# Changing a minibinder against a Trichosporon asahii serine hydrolase

The starting design was a 92-residue helical minibinder set against a loop-rich surface of its target, a serine hydrolase domain-containing protein from Trichosporon asahii var. asahii. All structures and all shifts in binding described here were predicted by computation, and none was checked by measurement.

Target sequence: MSATKLKILCLHGFTSSAARLSRQLAPVVQASAPWANFTFVDAPFAVEPGYAWWRAQDRSGPDGDYAVYEGWPKSRTYLHDILREQGPFDGVLGFSQGAVVTSLLCLMPEFRDKFGFGVIIGGFKARDPELRRNYEESNPGFDRRSLHVWGREDDIVPPRASEKLSEMFKNPELIVHSGGHVIPTAEEEIGKWTAFFRERAGAKAAREGSKAKY

Starting design: MPKSVSDLSPEQRARLSKFLRAHMASVAKEADEKGDDNADIQVFSERKMKEFFKKNRSEVSRIFFGNPGSASDDEVDYAVSLIKDRINSIVG

The two are predicted to dock like this:
Amino acid sequence: MSATKLKILCLHGFTSSAARLSRQLAPVVQASAPWANFTFVDAPFAVEPGYAWWRAQDRSGPDGDYAVYEGWPKSRTYLHDILREQGPFDGVLGFSQGAVVTSLLCLMPEFRDKFGFGVIIGGFKARDPELRRNYEESNPGFDRRSLHVWGREDDIVPPRASEKLSEMFKNPELIVHSGGHVIPTAEEEIGKWTAFFRERAGAKAAREGSKAKY
Amino acid sequence: MPKSVSDLSPEQRARLSKFLRAHMASVAKEADEKGDDNADIQVFSERKMKEFFKKNRSEVSRIFFGNPGSASDDEVDYAVSLIKDRINSIVG
Repeated sequence: MSATKLKILCLHGFTSSAARLSRQLAPVVQASAPWANFTFVDAPFAVEPGYAWWRAQDRSGPDGDYAVYEGWPKSRTYLHDILREQGPFDGVLGFSQGAVVTSLLCLMPEFRDKFGFGVIIGGFKARDPELRRNYEESNPGFDRRSLHVWGREDDIVPPRASEKLSEMFKNPELIVHSGGHVIPTAEEEIGKWTAFFRERAGAKAAREGSKAKY
Repeated sequence: MPKSVSDLSPEQRARLSKFLRAHMASVAKEADEKGDDNADIQVFSERKMKEFFKKNRSEVSRIFFGNPGSASDDEVDYAVSLIKDRINSIVG
């Protein structure tokens, strides 16, 4: 009897790539192979080095500083096409800028029903005011499972920012580690990664009835 | 003058990490006092960072320039630019 493996779309950070994220996540991918397959894509805008989902343009306003995310409409269309043409995906995973993208996919009505869970690593709420509407209290939120990962010593993305993002999610699980702005791959964290993906694969199998008698 | 954060010594980088986390805490405290829902993005503000660095000129001098003096306005501007460049290169 074969288990149904998860199919997970993976979104890299700013100036990074599918190839770089694959290397950063390799210990997790290797340990999770019994339960999950990972699909890595390059963001649509070539930057130097690598690729991006947007370029942030800093602005000042009466309520403080913010950003305009140049390129988001094209990235939105690109992701919609990937989810339609390469899906179905069971989950979406993102690191840094890709984590912000993943959070938006989880919270936007047009995307949130296209996959069953989100994995958000070193994430924060989008700084673009148009996109920040997705984090308002009136949004019913993401009621499917999510995994939120951040480091206590992150001096790029404040741990509080990642925590605040996680509060938009109704069924969160947390990996809070002792490092900085990194994907944690030490032995302790690997156990937590594999436990999450094993549980998600079991939930998929139960919905499909393949061995749910369970 | 360092060209990037990677030119700093391990001791300077450890001090920098603590200093940046103190900046983050300062922004969070101000936001809590004002009830500001946008506090999470003000940690990325160049203006807020410059204000914090100016309040802590001796630590800026120690971290970025390796001396016990007080950082000038030009040195603060330079230090802030290095951190902003690092952040922008990572988070976009």

Helix 1 of the binder lay along the target loop running from E153 to P158, and its D32 formed a salt bridge with target R160. Helix 2 met target R127 and R132, with binder D40 pairing with the latter. From helix 5, binder K84 and R86 formed salt bridges with target D58 and D155 respectively, while I90 rested on target I156 and V91 on target F124. Each variant was compared with the parent sequence, meaning the best design up to that point.

1. S17Y+I41Y appeared strongly detrimental to predicted binding. Binder S17 had hydrogen-bonded to target D155, which Y17 only grazed. Binder I41 had lain against target R127 and R132, but Y41 kept only R127. The hydrogen bond from binder N38 to target R132 also went, as did the contact of binder R21 with target E153. The large rings may have fitted poorly, though the loss could not be assigned to either one. The starting design remained the parent sequence.

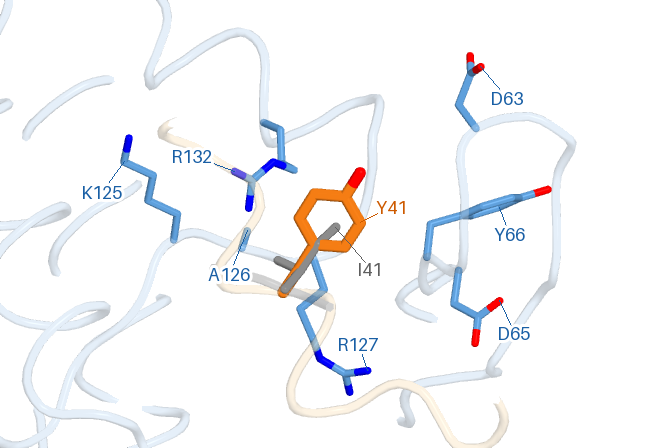
I41Y is shown with the old side chain in gray, the new one in orange and target residues, including D65, R127 and R132, in blue. In every panel, a dashed line is a polar contact in that particular model; some don't hold up in repeat predictions, and the text doesn't count them.

2. With D32Y, the binder was expected to hold the target about as strongly as before. Binder D32 had formed a salt bridge with target R160, whereas the uncharged tyrosine found no lasting partner. This suggested that the bridge contributed little, as is common when water competes for charged groups. The change was not kept.

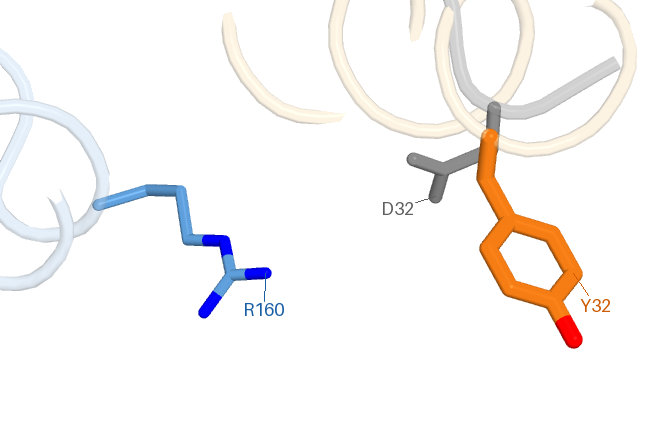
D32Y is shown beside target R160.

3. V91I, compared with the parent sequence, was predicted to enhance affinity. Both residues, at the end of helix 5, rested against target F124, and binder F44 gained a contact with target P158. Isoleucine keeps valine's branched shape and adds one carbon, which may have improved the nonpolar fit against the ring in this setting. This variant became the parent sequence.

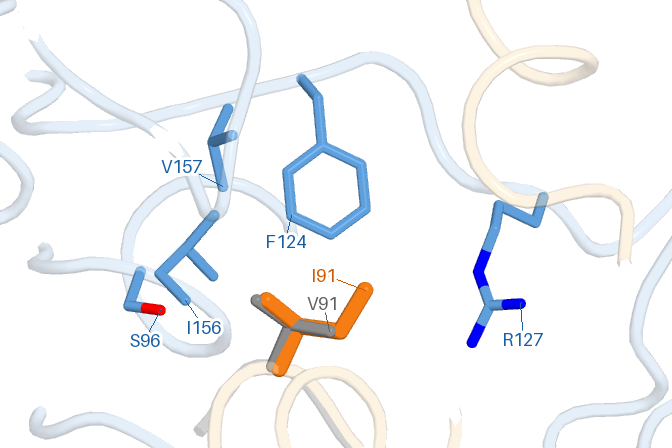
V91I is shown among target F124, R127, I156 and V157.

4. I90F appeared inconsequential for modelled binding. In helix 5, F90 retained the isoleucine's contact with target I156, reached target H181 and made a backbone hydrogen bond to target S96. The backbone of binder I91 also bonded to target Q97. The site seemed to have room for a ring, but the added contacts brought no evident benefit, and I90 stayed.

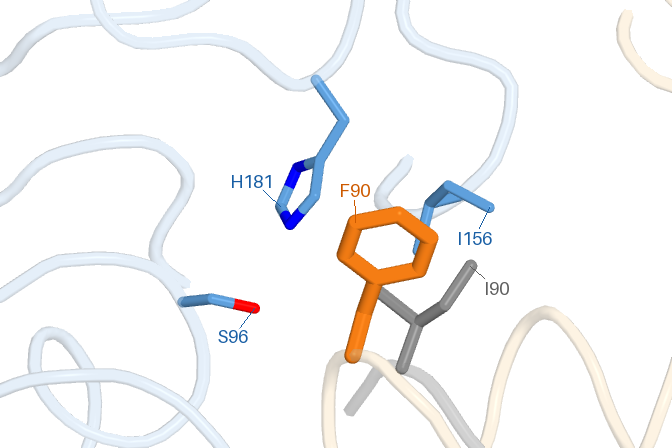
I90F is shown with target S96, I156 and H181.

5. Once given S17N, the binder was predicted to bind less strongly. Like serine, the asparagine in helix 1 hydrogen-bonded to target D155, and it added a bond to the backbone of target E153. Binder A28 also came against target R160. These gains did not explain the result, although a preference for a small residue here would fit both N17 and the earlier Y17. Serine was retained.

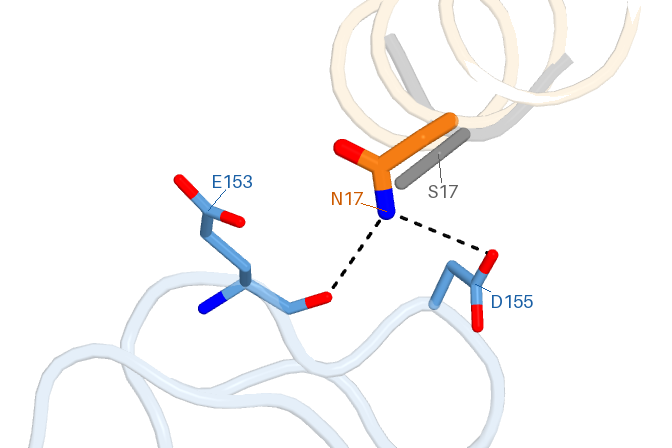
S17N is shown next to target E153 and D155.

6. I90K was predicted to leave affinity near that of the parent sequence. Lysine lay against target I156 as isoleucine had, and binder A28 again met target R160. The long carbon stretch of lysine can stand in for a nonpolar side chain, which may be why it was tolerated. The change was not carried forward.

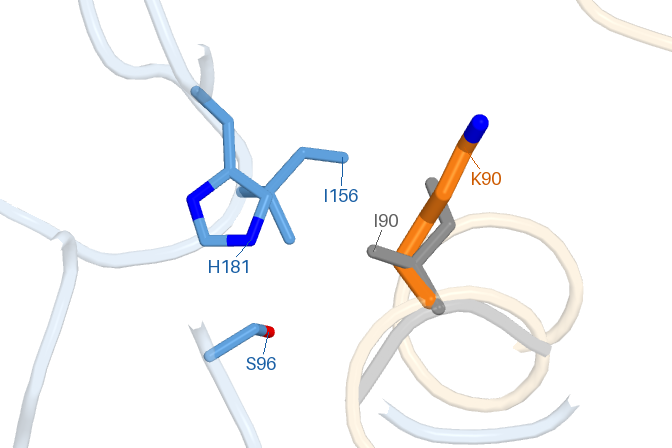
I90K is shown near target S96, I156 and H181.

7. D40P appeared detrimental to computed binding. In helix 2, the salt bridge from binder D40 to target R132 gave way to proline contacts with target R160 and A161, and binder I41 lost R132 as well. New contacts elsewhere, including a salt bridge from binder D37 to target K164, did not compensate. Losing the hold on R132 was a plausible cause, though proline may also have altered the backbone. D40 stayed.

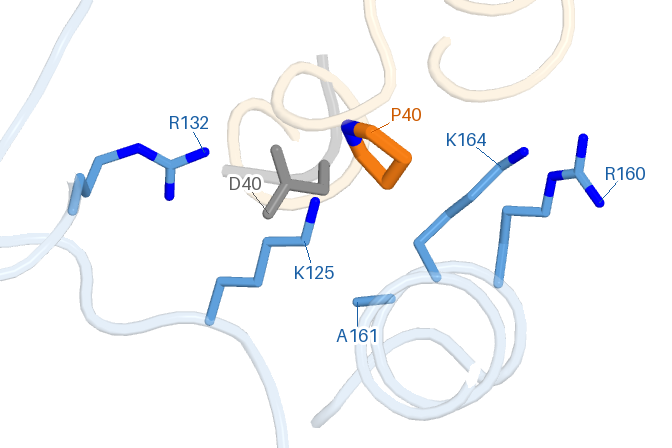
D40P is shown with target R132, R160, A161 and K164.

8. A binder carrying V76L was expected to bind about as strongly as the parent sequence. Neither valine nor leucine at this helix 5 position made a sustained contact with the target, so the conservative exchange probably left the interface alone. It was not adopted.

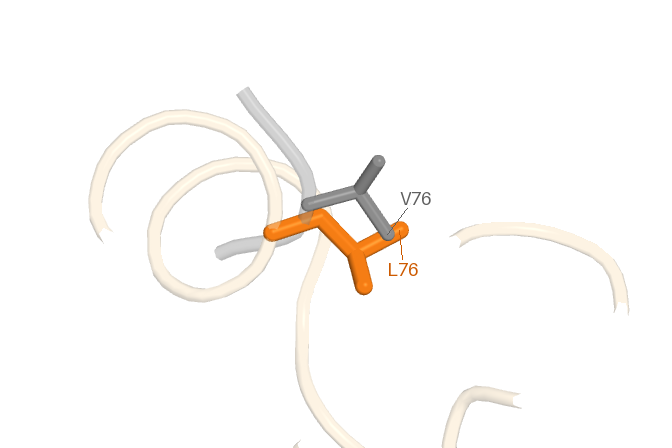
V76L is shown with no target residue near enough to be drawn.

9. K34D+I91V, compared with the parent sequence, was predicted to preserve affinity. Binder position 34, in helix 1, had no stable target partner with either charge. V91 still met target F124, but binder F44 lost the contact with target P158 that had arrived with I91. Undoing an earlier gain might have been expected to cost something. K34D may have offset that cost, but the contacts did not show how. Neither change was kept.

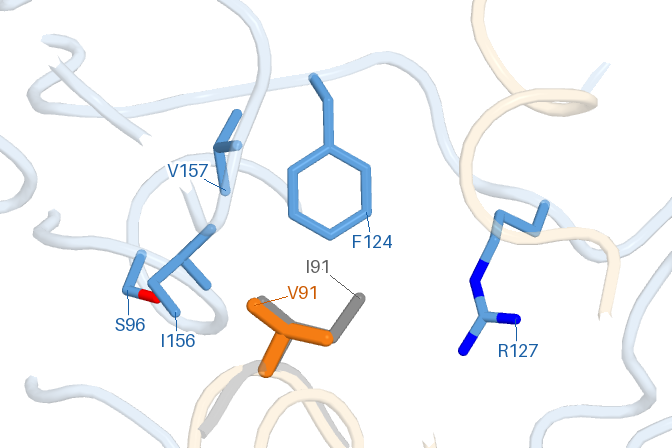
I91V is shown among target F124, R127, I156 and V157.

10. I90L appeared harmful to predicted binding. Leucine touched target I156 just as isoleucine had, so the contacts offered no explanation. Since phenylalanine and lysine had both been tolerated at this binder position, no simple rule of size or hydrophobicity accounted for it either. I90 was retained.

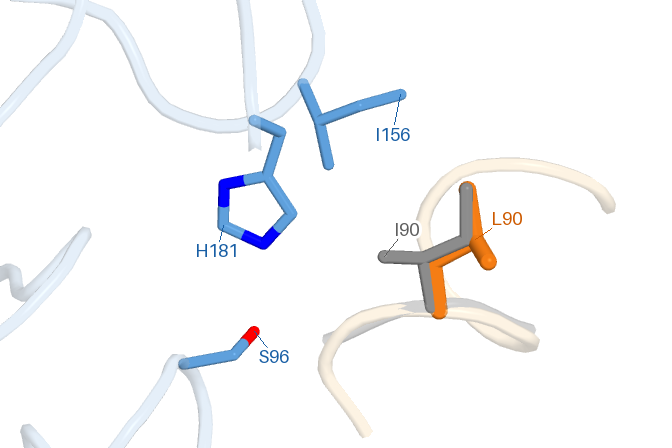
I90L is shown beside target S96, I156 and H181.

11. With L20E, the binder was expected to hold the target less strongly. Binder L20, in helix 1, had rested on target D155. Glutamate kept that contact but brought a negative charge close to the aspartate's own, making repulsion the likely cause. The change was discarded.

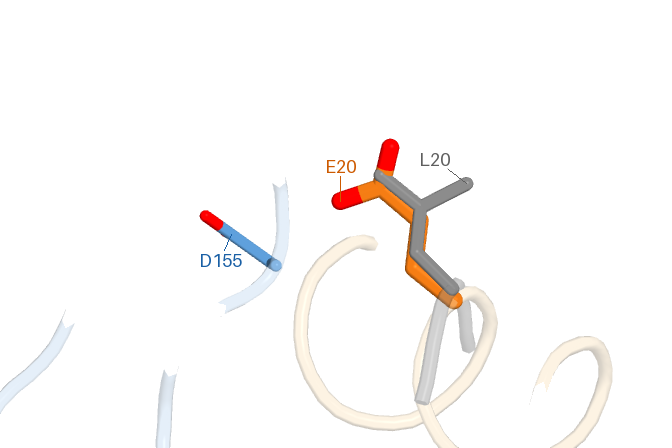
L20E is shown next to target D155.

12. M24F+R47Q was predicted to raise affinity above that of the parent sequence. In helix 1, M24 had contacted target D155, I156 and P158. F24 lay against D155 and P158, and binder A28 gained target R160. In helix 3, R47 had only brushed target G64 and D65, and Q47 brushed D65 alone. Aromatic rings often sit well against proline, so F24 was a plausible contributor, but neither change was tested separately. Both entered the parent sequence.

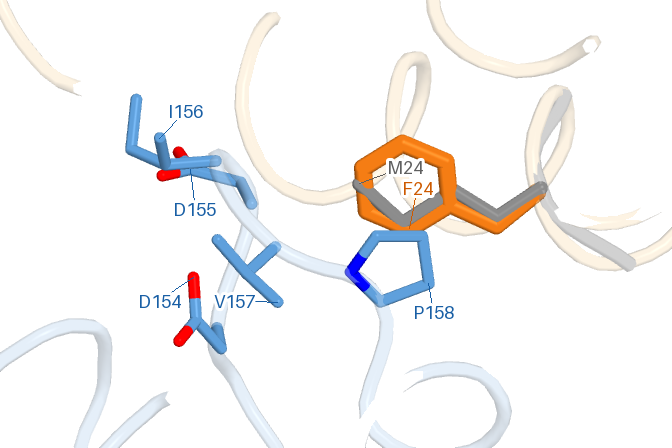
M24F is shown along the target stretch from D154 to P158.

13. E46S+I91V appeared detrimental to modelled binding. In helix 3, S46 kept the backbone hydrogen bond that E46 had made to target D65. V91 still contacted target F124, which binder F44 now touched too. The result fitted a preference for isoleucine at position 91, but the same reversal had been harmless alongside K34D, and the contacts did not single out either change. The parent sequence stood.

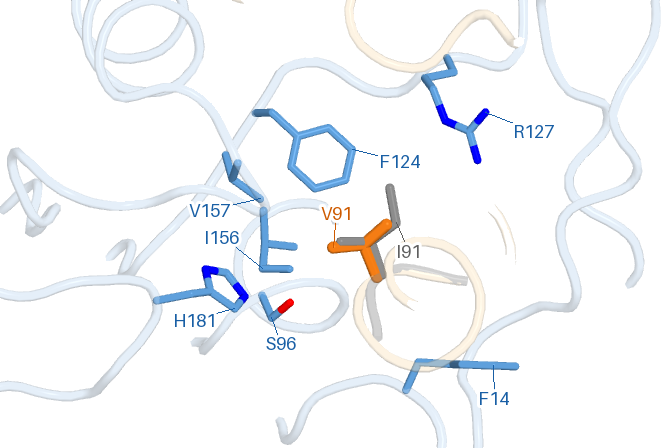
I91V is shown with target residues including F14, F124, R127 and I156.

14. After L20V+S89T, the binder was predicted to bind about as strongly as before. V20 maintained leucine's contact with target D155, which binder R21 now also reached. In helix 5, T89 only skimmed target F14 and T15, as S89 had in the parent sequence. Both changes conserved side-chain character, which probably explained their tolerance. Neither was carried forward.

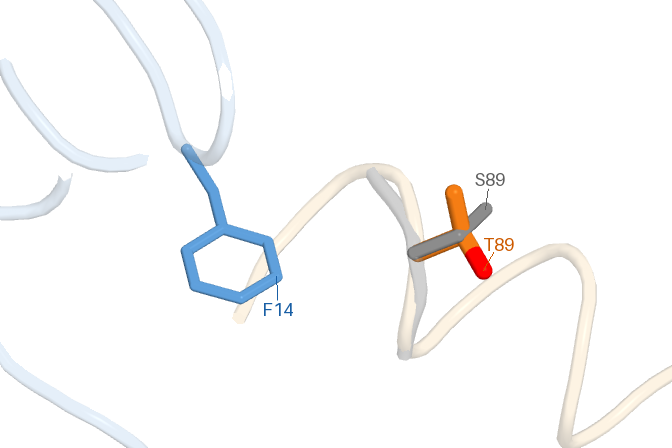
S89T is shown beside target F14.

15. A28E, compared with the parent sequence, was predicted to enhance affinity. Both residues, in helix 1, lay against target R160. Glutamate's negative charge plausibly suited the arginine, although no salt bridge between them was seen. Binder R21 gained a contact with target D155, while binder Q42, S45 and E46 each lost an interaction with target D65, suggesting that those interactions were dispensable. The change was kept.

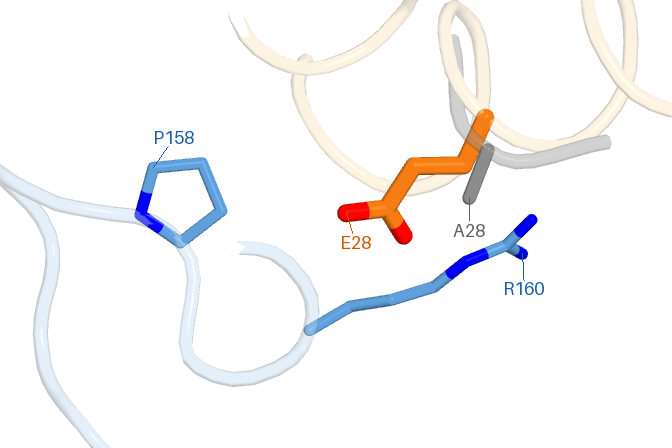
A28E is shown with target P158 and R160.

The best design overall was this last variant, which carried M24F+A28E+R47Q+V91I relative to the start. It was predicted to bind far better than the starting design, and its interface was modelled with confidence.

Final design: MPKSVSDLSPEQRARLSKFLRAHFASVEKEADEKGDDNADIQVFSEQKMKEFFKKNRSEVSRIFFGNPGSASDDEVDYAVSLIKDRINSIIG

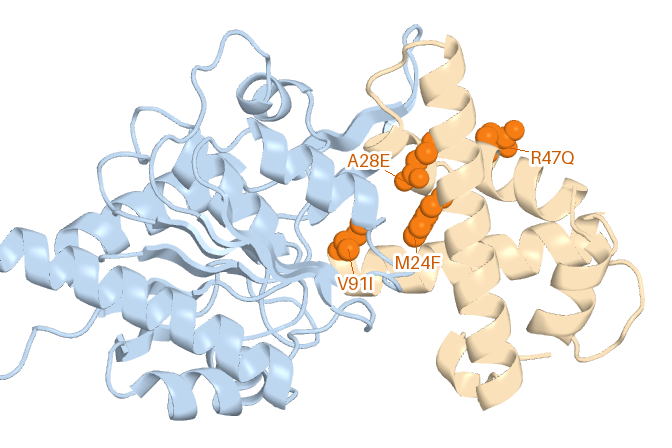
The final complex is shown with the target in pale blue, the binder in pale orange and the side chains that differ from the start as orange spheres.

Taken together, the predictions favor a binder whose helix 1 closely follows the target from E153 to R160. That means a small hydrogen-bonding serine at binder position 17, a nonpolar leucine or valine at 20, and glutamate at 28 beside target R160. Phenylalanine at 24, against target P158, is also favored, though it was tested only together with Q47.

In helix 2, the predictions favor binder D40 paired with target R132, with I41 lying against target R127 and R132. In helix 5, they favor isoleucine at 91 against target F124, while position 90, on target I156, accepts isoleucine, phenylalanine or lysine. The salt bridges from binder K84 and R86 to target D58 and D155 were present in the final design but were never tested.

The changes to avoid, by these predictions, are a negative charge at binder position 20, asparagine at 17, tyrosines at 17 and 41 together, proline at 40 and leucine at 90. Extra contacts alone did not ensure better predicted binding, so each side chain is best chosen for the charge and shape of the target residues it faces.